Student: An arginine on a helix stands out at this site: it is positively charged, and nonpolar and acidic residues lie nearby. The target is Rpo6, a small subunit of archaeal RNA polymerase, here from the TACK group, and the binder is a nanobody.
Target sequence: MRDKIKSIVGPKKLTRYELARVIGARALQIALGAPVLIKIPPGITDPIDIAMLELKRGILPIIIRRRLPNNEYQDIPVSTLLSSSEE
Starting nanobody: QVQLVESGGGLVQAGGSLRLSCAASGSIFGIEANGWYRQAPGKQRELVAVILFTGRAKYADSVEGRSTISSDNAKNTVYLQLSSLKPEDTAVYYCNAFRRPLSPGEPDPDYWGQGTQVTVSS

Modelled complex:
């Protein structure tokens, strides 16, 4: 529905701050043993690199929280804030 | 749909150097990482080096300080420079590419070249 797109508070894509928070949070999950969501090159273990690959794919199950003008919060799936795929 | 062709392998004396090349063609826009792996007789295939779409490179401990992975996007070619070669570097070297799937729900594809033999004599 058109109204769902217009209801997102703030920019239609991740800010630099939000990007850093998302990657940091996902990297921490991976470091603590969360399953990796994509196939990666064997031998790659750095959680930040893995999180960046997952984000590039647009498959991260992470929600960001933005503040509404009335001091309530909006929870927004990261997948709705990603840029279009290249091609 | 990605084809990988390795070149640059051969026989070299210990202490020498080689540059391996991996030319990619086909559906290359979705490649997210390129890597070099090697397999010596009777051993499991092991990582040598990988370069990610971010530009970060990672190396196996056994070749750290003696190898460099790089890419030339204009030629769609990934290189592995090996120096100070030792007999234990003797192996078949494979390049690979990790690409996002073409269709949702498909397994993540990875593509491998046929391999190039590197032999280091003492």
């Amino acid at each position: 529905m058109r109204d769902k797109i217009k209801s997102i508070v703030g920019p239609k894509k991740l800010t630099r701050y939000e990007l850093a928070r998302v990657i940091g949070a996902r990297a921490l999950q991976i470091a603590l043993g969360a399953p990796v969501l994509i196939k990666i090159p064997p031998g790659i273990t750095d959680p930040i690199d893995i999180a960046m690959l997952e984000l590039k794919r647009g498959i991260l199950p992470i929600i960001i929280r933005r503040r509404l003008p009335n001091n309530e919060y909006q929870d927004i799936p990261v997948s709705t804030l990603l840029s279009s795929s290249e091609e | 749909q990605v084809q990988l062709v390795e070149s640059g392998g051969g026989l070299v004396q210990a202490g020498g150097s080689l540059r391996l090349s991996c030319a990619a063609s086909g559906s290359i826009f979705g490649i997210e990482a390129n890597g070099w792996y090697r397999q010596a007789p009777g051993k499991q295939r092991e990582l040598v080096a990988v370069i990610l779409f971010t530009g970060r490179a990672k190396y196996a401990d056994s070749v750290e300080g003696r190898s460099t992975i790089s890419s030339d996007n204009a030629k769609n070619t990934v290189y592995l420079q090996l120096s100070s070669l030792k007999p234990e570097d003797t192996a078949v070297y494979y390049c690979n590419a990790f690409r996002r799937p073409l269709s949702p729900g498909e397994p993540d594809p990875d593509y491998w070249g046929q391999g190039t033999q590197v032999t280091v004599s003492s």
Which arginine is it, and what meets it?

Tutor: It is target Arg57. Binder Glu32 in CDR1 and Asp108 in CDR3 both form salt bridges with it. Nearby, target Lys39 pairs with binder Asp110, while target Asp46 and Asp49 attract binder Arg56 and Lys58. Between these charges lies a nonpolar strip: Pro41, Pro42, Ile44, Met52 and Leu53. Every structure and outcome here is computed, not measured, so real binding could turn out differently.

Student: Take Arg56→Lys with Pro101→Glu. In CDR2, Arg56 bridges to target Asp46 and Asp49; in CDR3, Pro101 only grazes target Arg57. What happens?

Tutor: The predicted effect is negative, so the start remains the running best. The model gives no dependable contacts for either new residue. Lysine keeps the positive charge and glutamate could suit Arg57, so simple charge doesn't explain the result.

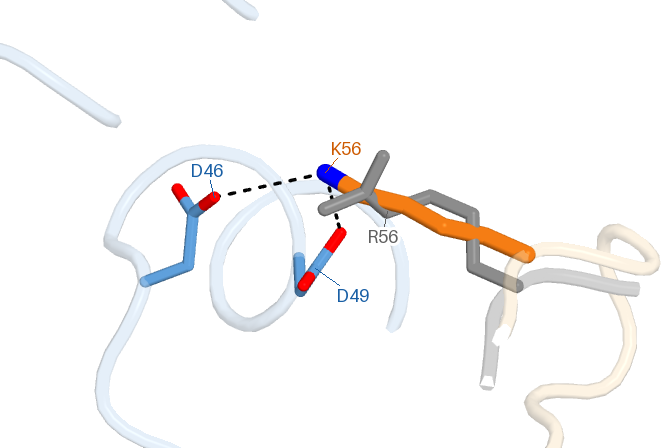
Binder Arg56→Lys beside target Asp46 and Asp49, with the old side chain gray, the new one orange and the target's residues blue. In every panel, a dashed line is a polar contact in that particular model; only those that persist from model to model count as bonds in the text.

Student: Next, a triple mutant: Glu32→Pro, Arg56→Lys and Phe98→Met. Glu32 touches target Lys56 and Arg57, Arg56 holds the two aspartates, and Phe98 in CDR3 covers target Lys39, Ile40 and Pro41.

Tutor: This one is predicted to be damaging, and the start stays in place. The new contacts can't be read with confidence. Methionine is nonpolar but lacks phenylalanine's aromatic ring, which may matter against Pro41, though the three mutations can't be separated.

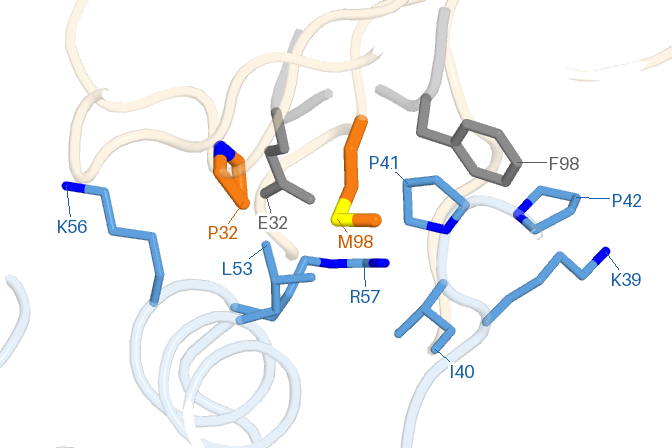
Binder Phe98→Met and Glu32→Pro near target Lys39, Ile40, Pro41, Pro42, Leu53, Lys56 and Arg57.

Student: What if Arg56 becomes aromatic? The mutant is Arg56→Phe with Ala57→His. Arg56 still bridges to Asp46 and Asp49; Ala57, its CDR2 neighbor, has no steady contact with the target.

Tutor: Predicted affinity decreases, and the start is kept again. Neither new side chain is placed reliably. Phenylalanine can neither pair with the aspartates' charge nor hydrogen-bond to them, a likely part of the loss.

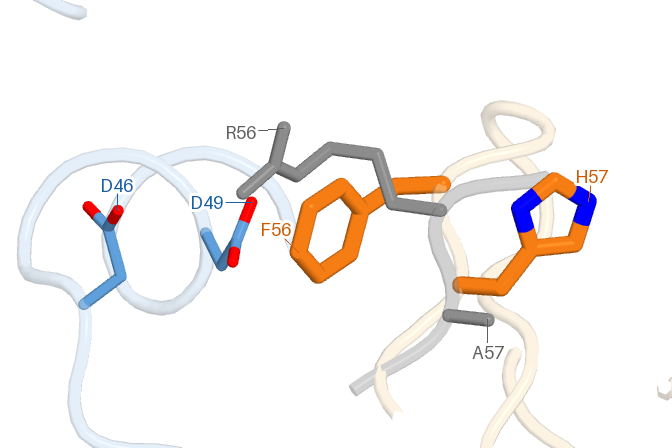
Binder Arg56→Phe and Ala57→His by target Asp46 and Asp49.

Student: Now Glu32→Val alone. That gives up the salt bridge to target Arg57 and the glutamate's contact with Lys56.

Tutor: The mutation is predicted to be advantageous, and this mutant becomes the running best. Val32 rests against target Leu53 and Lys56, and binder Arg100 now also touches Lys56. Valine's nonpolar side chain probably suits Leu53 well enough to outweigh the lost charge pair.

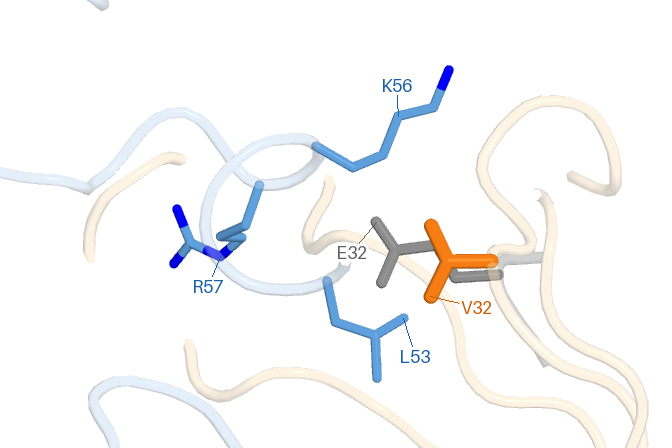
Binder Glu32→Val facing target Leu53, Lys56 and Arg57.

Student: On that background, consider Val50→Thr, Arg100→Phe and Pro101→Ala. Val50 in CDR2 touches target Ile44. Arg100 in CDR3 lies against Lys56 and Arg57 and bridges to Glu86, and Pro101 touches Arg57.

Tutor: Predicted affinity increases, and all three mutations carry forward. Thr50 reaches Gly43 as well as Ile44, Phe100 covers Leu53, Lys56 and Arg57, and Ala101 only skims Arg57. Binder Ala33 gains contact with Pro41, and Asp108's backbone now hydrogen-bonds to Lys39. Replacing a positive side chain beside two positive target residues with a nonpolar one may help, but the credit belongs to the trio.

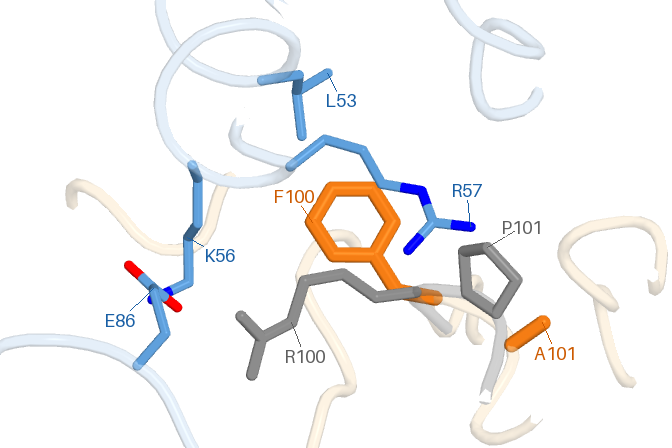
Binder Arg100→Phe and Pro101→Ala near target Leu53, Lys56, Arg57 and Glu86.

Student: The next mutant alters three light contacts: Ala33→Val, Thr54→Asn and Asn96→His. Ala33 sits on target Pro41, Thr54 brushes Met52, and Asn96 brushes Pro42.

Tutor: It is predicted to be strongly deleterious, so the running best is unchanged. No trustworthy contacts emerge for the replacements. Valine and histidine are larger than the residues they replace, so crowding is possible, but nothing here shows which mutation does the harm.

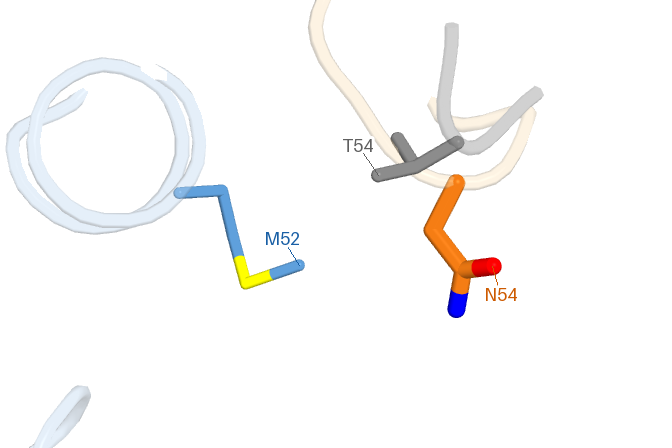
Binder Thr54→Asn near target Met52, laid onto the earlier design's pose.

Student: Then Thr50→Leu with Leu52→Lys, both in CDR2. Thr50 touches Gly43 and Ile44; Leu52 touches Asp49 and Leu53.

Tutor: The predicted effect is heavily negative, and the pair is dropped. The model is unsure where either side chain goes. Lysine might seem attractive near Asp49, but it also puts a charge where a nonpolar side chain met Leu53, which may be costly.

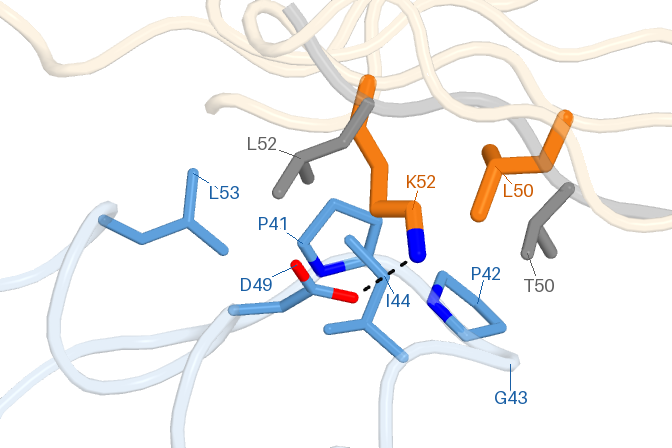
Binder Leu52→Lys and Thr50→Leu around target Pro41, Pro42, Gly43, Ile44, Asp49 and Leu53.

Student: Phe98→Leu, by itself, tests the aromatic ring. In the running best, Phe98 covers target Lys39 and Pro41.

Tutor: Alone, it is predicted to be damaging, and Phe98 stays. Leu98 still touches Lys39 and Pro41, but the surroundings shift: Tyr37 loses its hydrogen bond to Pro42's backbone and Lys58 its salt bridge with Asp46, while Thr50 gains a hydrogen bond to Pro42's backbone. Leucine is nonpolar too, so the missing aromatic ring is the likelier cause.

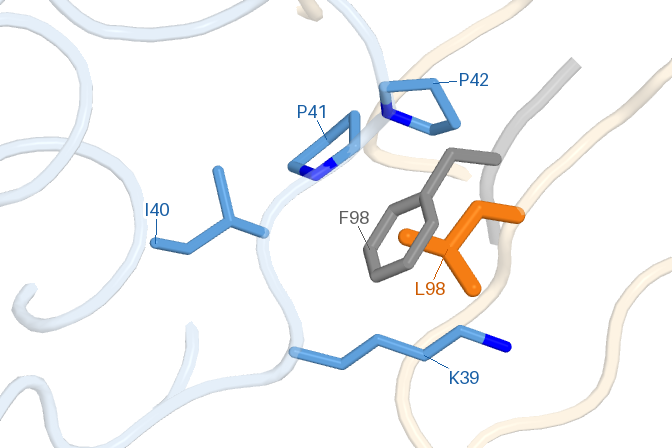
Binder Phe98→Leu against target Lys39, Ile40, Pro41 and Pro42.

Student: What about Leu52→Asn, Arg56→Met and Asp108→Arg? Leu52 touches Asp49 and Leu53, Arg56 bridges to Asp46 and Asp49, and Asp108 bridges to target Arg57 while its backbone bonds to Lys39.

Tutor: Predicted affinity drops sharply, leaving the running best as it was. None of the three gets a reliable placement. Arg108 would bring positive charge toward target Lys39 and Arg57, so repulsion is a plausible contributor.

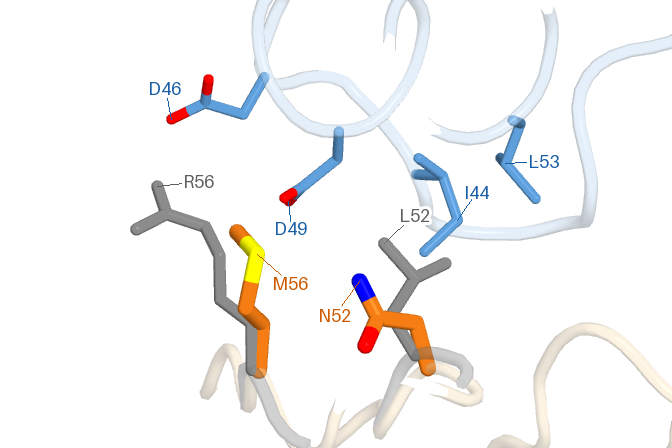
Binder Leu52→Asn and Arg56→Met near target Ile44, Asp46, Asp49 and Leu53, laid onto the earlier design's pose.

Student: And larger aromatics: Leu52→Trp, Phe98→Trp and Ala101→Tyr? The old residues touch Asp49 and Leu53, then Lys39 and Pro41, and, faintly, Arg57.

Tutor: Together they are predicted to be severely damaging, and none is kept. The modelled contacts are too uncertain to interpret. All three side chains grow, so lack of room is a reasonable guess.

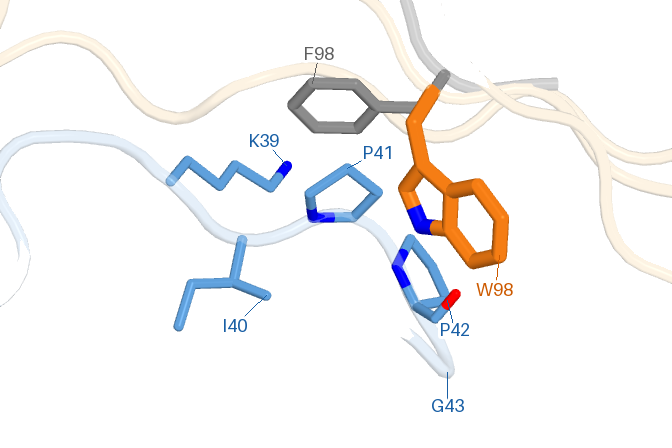
Binder Phe98→Trp near target Lys39, Ile40, Pro41, Pro42 and Gly43, laid onto the earlier design's pose.

Student: Phe98→Leu returns with Phe29→Trp and Lys58→Leu. Phe29 in CDR1 has no steady target contact, Lys58 in CDR2 bridges to Asp46, and Phe98 touches Lys39 and Pro41.

Tutor: The mutant is predicted to be highly deleterious, a larger drop than Phe98→Leu gives alone. Trp29 still finds no steady contact, Leu58 moves onto Ile44, and Leu98 keeps only Pro41. Leucine cannot pair with Asp46, which may add to the loss. The running best stands.

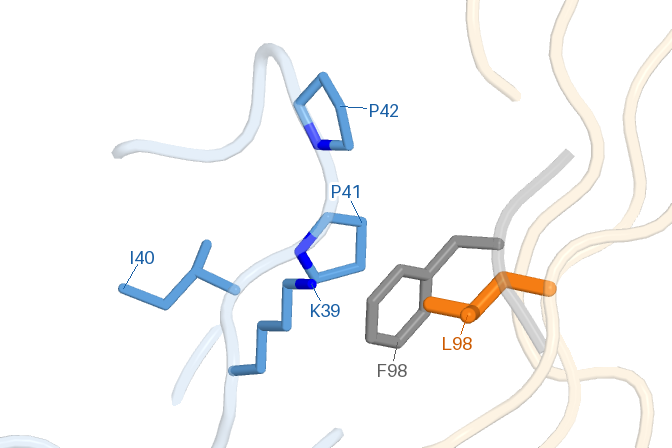
Binder Phe98→Leu, from the triple mutant, with target Lys39, Ile40, Pro41 and Pro42.

Student: Now Leu52→Val with Arg56→Asn. Leu52 touches Asp49 and Leu53; Arg56 has its salt bridges to Asp46 and Asp49.

Tutor: The predicted effect is positive, and the double mutant becomes the running best. Val52 touches Ile44 and Asp49, while Asn56 hydrogen-bonds to Asp49 and lies against it. Asparagine is uncharged but polar, so it can still satisfy Asp49. The two mutations share the credit.

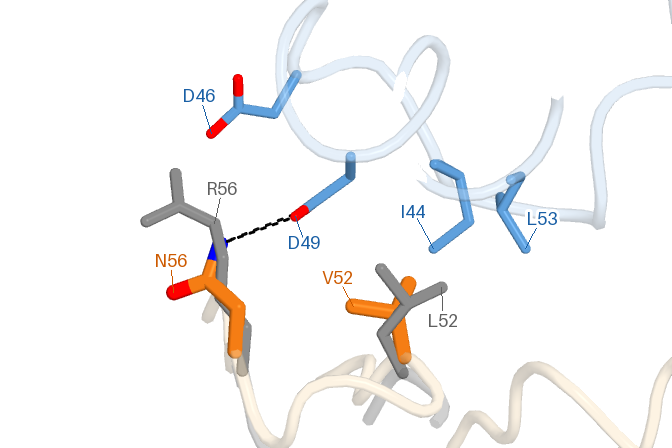
Binder Leu52→Val and Arg56→Asn near target Ile44, Asp46, Asp49 and Leu53.

Student: From there, Val52→Lys and Phe98→Thr. Val52 touches Ile44 and Asp49; Phe98 now covers Lys39, Pro41 and Pro42.

Tutor: A steep loss of affinity is predicted, and both are rejected. The new contacts remain unclear. Threonine is smaller, more polar and not aromatic, a poor replacement beside two prolines, and lysine puts a charge next to Ile44. Either could contribute.

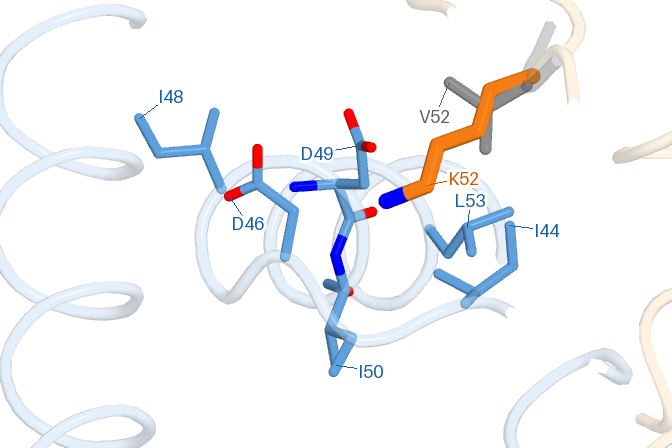
Binder Val52→Lys near target Ile44, Asp46, Ile48, Asp49, Ile50 and Leu53, laid onto the earlier design's pose.

Student: Two glycines next: Asn56→Gly and Asp110→Gly. Asn56 hydrogen-bonds to Asp49; Asp110 bridges to Lys39 and touches Pro42.

Tutor: This is predicted to be very damaging, so Asn56 and Asp110 remain. The model doesn't settle the new arrangement, but glycine has no side chain with which to replace either interaction.

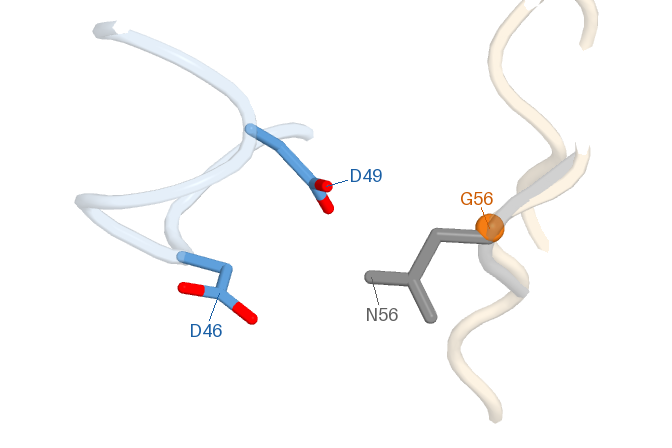
Binder Asn56→Gly near target Asp46 and Asp49, laid onto the earlier design's pose.

Student: Phe100→Asn, alone? Phe100 covers target Leu53, Lys56 and Arg57.

Tutor: Predicted affinity decreases, and Phe100 is retained. Asn100 touches only Arg57. Tyr37 gains contact with Pro42 and Phe98 with Ile40, without making up the difference. A smaller, polar side chain probably serves Leu53 poorly.

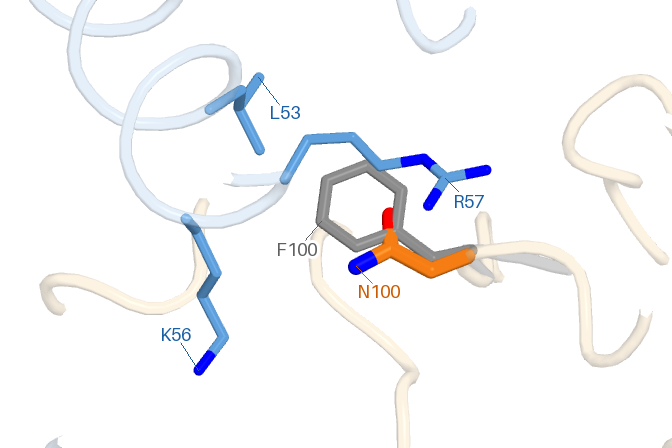
Binder Phe100→Asn by target Leu53, Lys56 and Arg57.

Student: And Ala101→Asn alone, where the alanine barely meets Arg57?

Tutor: It is predicted to be neutral, so the running best keeps Ala101. Asn101's backbone gains a hydrogen bond to Arg57, yet the contacts don't show why that brings no benefit.

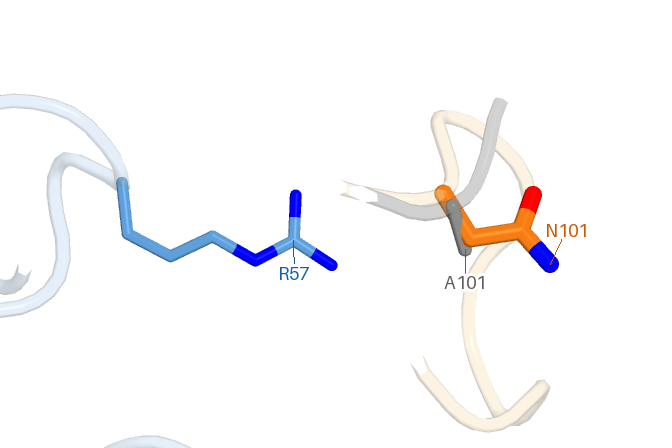
Binder Ala101→Asn beside target Arg57.

Student: Consider Val32→Ile, Phe53→Leu and Phe100→Asn. Val32 touches Leu53 and Lys56, Phe53 in CDR2 touches Met52, Leu53 and Lys56, and Phe100 covers Leu53, Lys56 and Arg57.

Tutor: The combination is predicted to be profoundly deleterious, and the running best holds. Its contacts are not resolved with confidence. Phe100→Asn is already damaging alone, and losing Phe53's aromatic ring may deepen the drop, though Val32→Ile can't be ruled out.

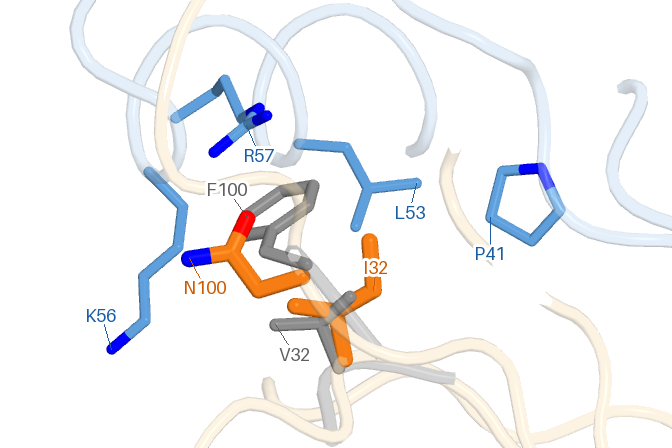
Binder Phe100→Asn and Val32→Ile near target Pro41, Leu53, Lys56 and Arg57, laid onto the earlier design's pose.

Student: Would a nonpolar Phe100→Val fare differently, paired with Ala101→Ser? The old pair covers Leu53, Lys56 and Arg57, with Ala101 just reaching Arg57.

Tutor: The predicted effect is again strongly negative, and neither mutation is adopted. The new positions are uncertain. Valine is nonpolar but much smaller than phenylalanine, so lost coverage is a fair inference.

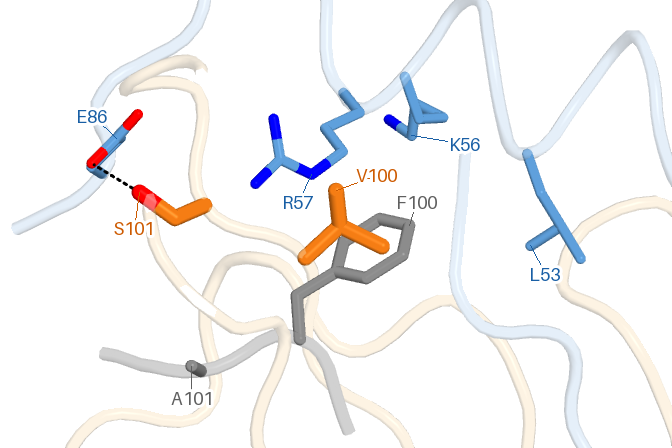
Binder Phe100→Val and Ala101→Ser near target Leu53, Lys56, Arg57 and Glu86.

Student: Finally, Thr50→Val with Phe100→Gly. Thr50 touches Gly43 and Ile44, and Phe100 makes the same three contacts as before.

Tutor: Predicted affinity falls steeply, and the running best survives. No firm contacts are modelled for the new residues. Glycine removes Phe100's whole side chain, a likely major cause, while Val50 merely restores the starting residue.

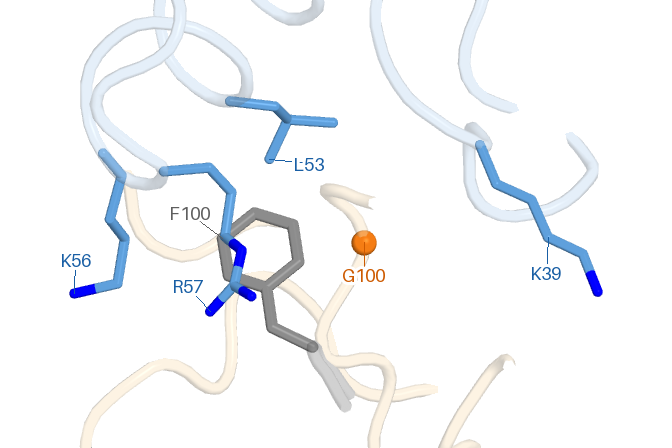
Binder Phe100→Gly near target Lys39, Leu53, Lys56 and Arg57.

Student: So which design is best overall?

Tutor: The one carrying Glu32→Val, Val50→Thr, Leu52→Val, Arg56→Asn, Arg100→Phe and Pro101→Ala. Its predicted gain over the start is large, though the modelled interface earns only moderate confidence.
Final nanobody: QVQLVESGGGLVQAGGSLRLSCAASGSIFGIVANGWYRQAPGKQRELVATIVFTGNAKYADSVEGRSTISSDNAKNTVYLQLSSLKPEDTAVYYCNAFRFALSPGEPDPDYWGQGTQVTVSS

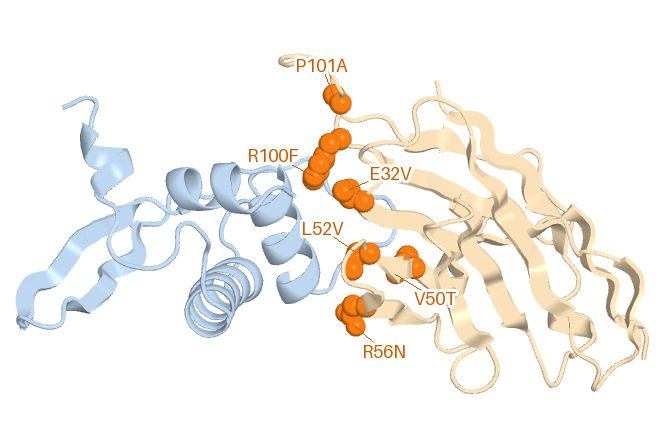
The whole final complex, with the target pale blue, the binder pale orange and the side chains that differ from the start shown as orange spheres.

Student: What does this target want from a binder?

Tutor: The predictions favor a nonpolar core with charged or polar contacts around it. Around target Leu53 and Lys56, they favor valine at binder position 32 and phenylalanine at 100. Asparagine at 100 is damaging alone, and valine and glycine fail in combinations. Phe53 belongs to the same patch, though its only replacement, leucine, comes in a losing trio.

Against Lys39, Pro41 and Pro42, keep Phe98. Leucine is worse alone, and methionine, threonine and tryptophan all appear in losing mutants. Beside Gly43 and Ile44, threonine at 50 and valine at 52 look suitable, but both arrive with other mutations. Lysine, asparagine and tryptophan at 52 all sit in losing combinations.

For the charged residues, Asn56 suits Asp49, Lys58 pairs with Asp46, Asp108 with Arg57, and Asp110 with Lys39. Avoid stripping these side chains away or reversing their charge, though those warnings also come from combined mutations. Position 101 matters less: alanine and asparagine are predicted to be equivalent. Above all, a salt bridge isn't always worth keeping: at position 32, a nonpolar side chain is predicted to do better than one.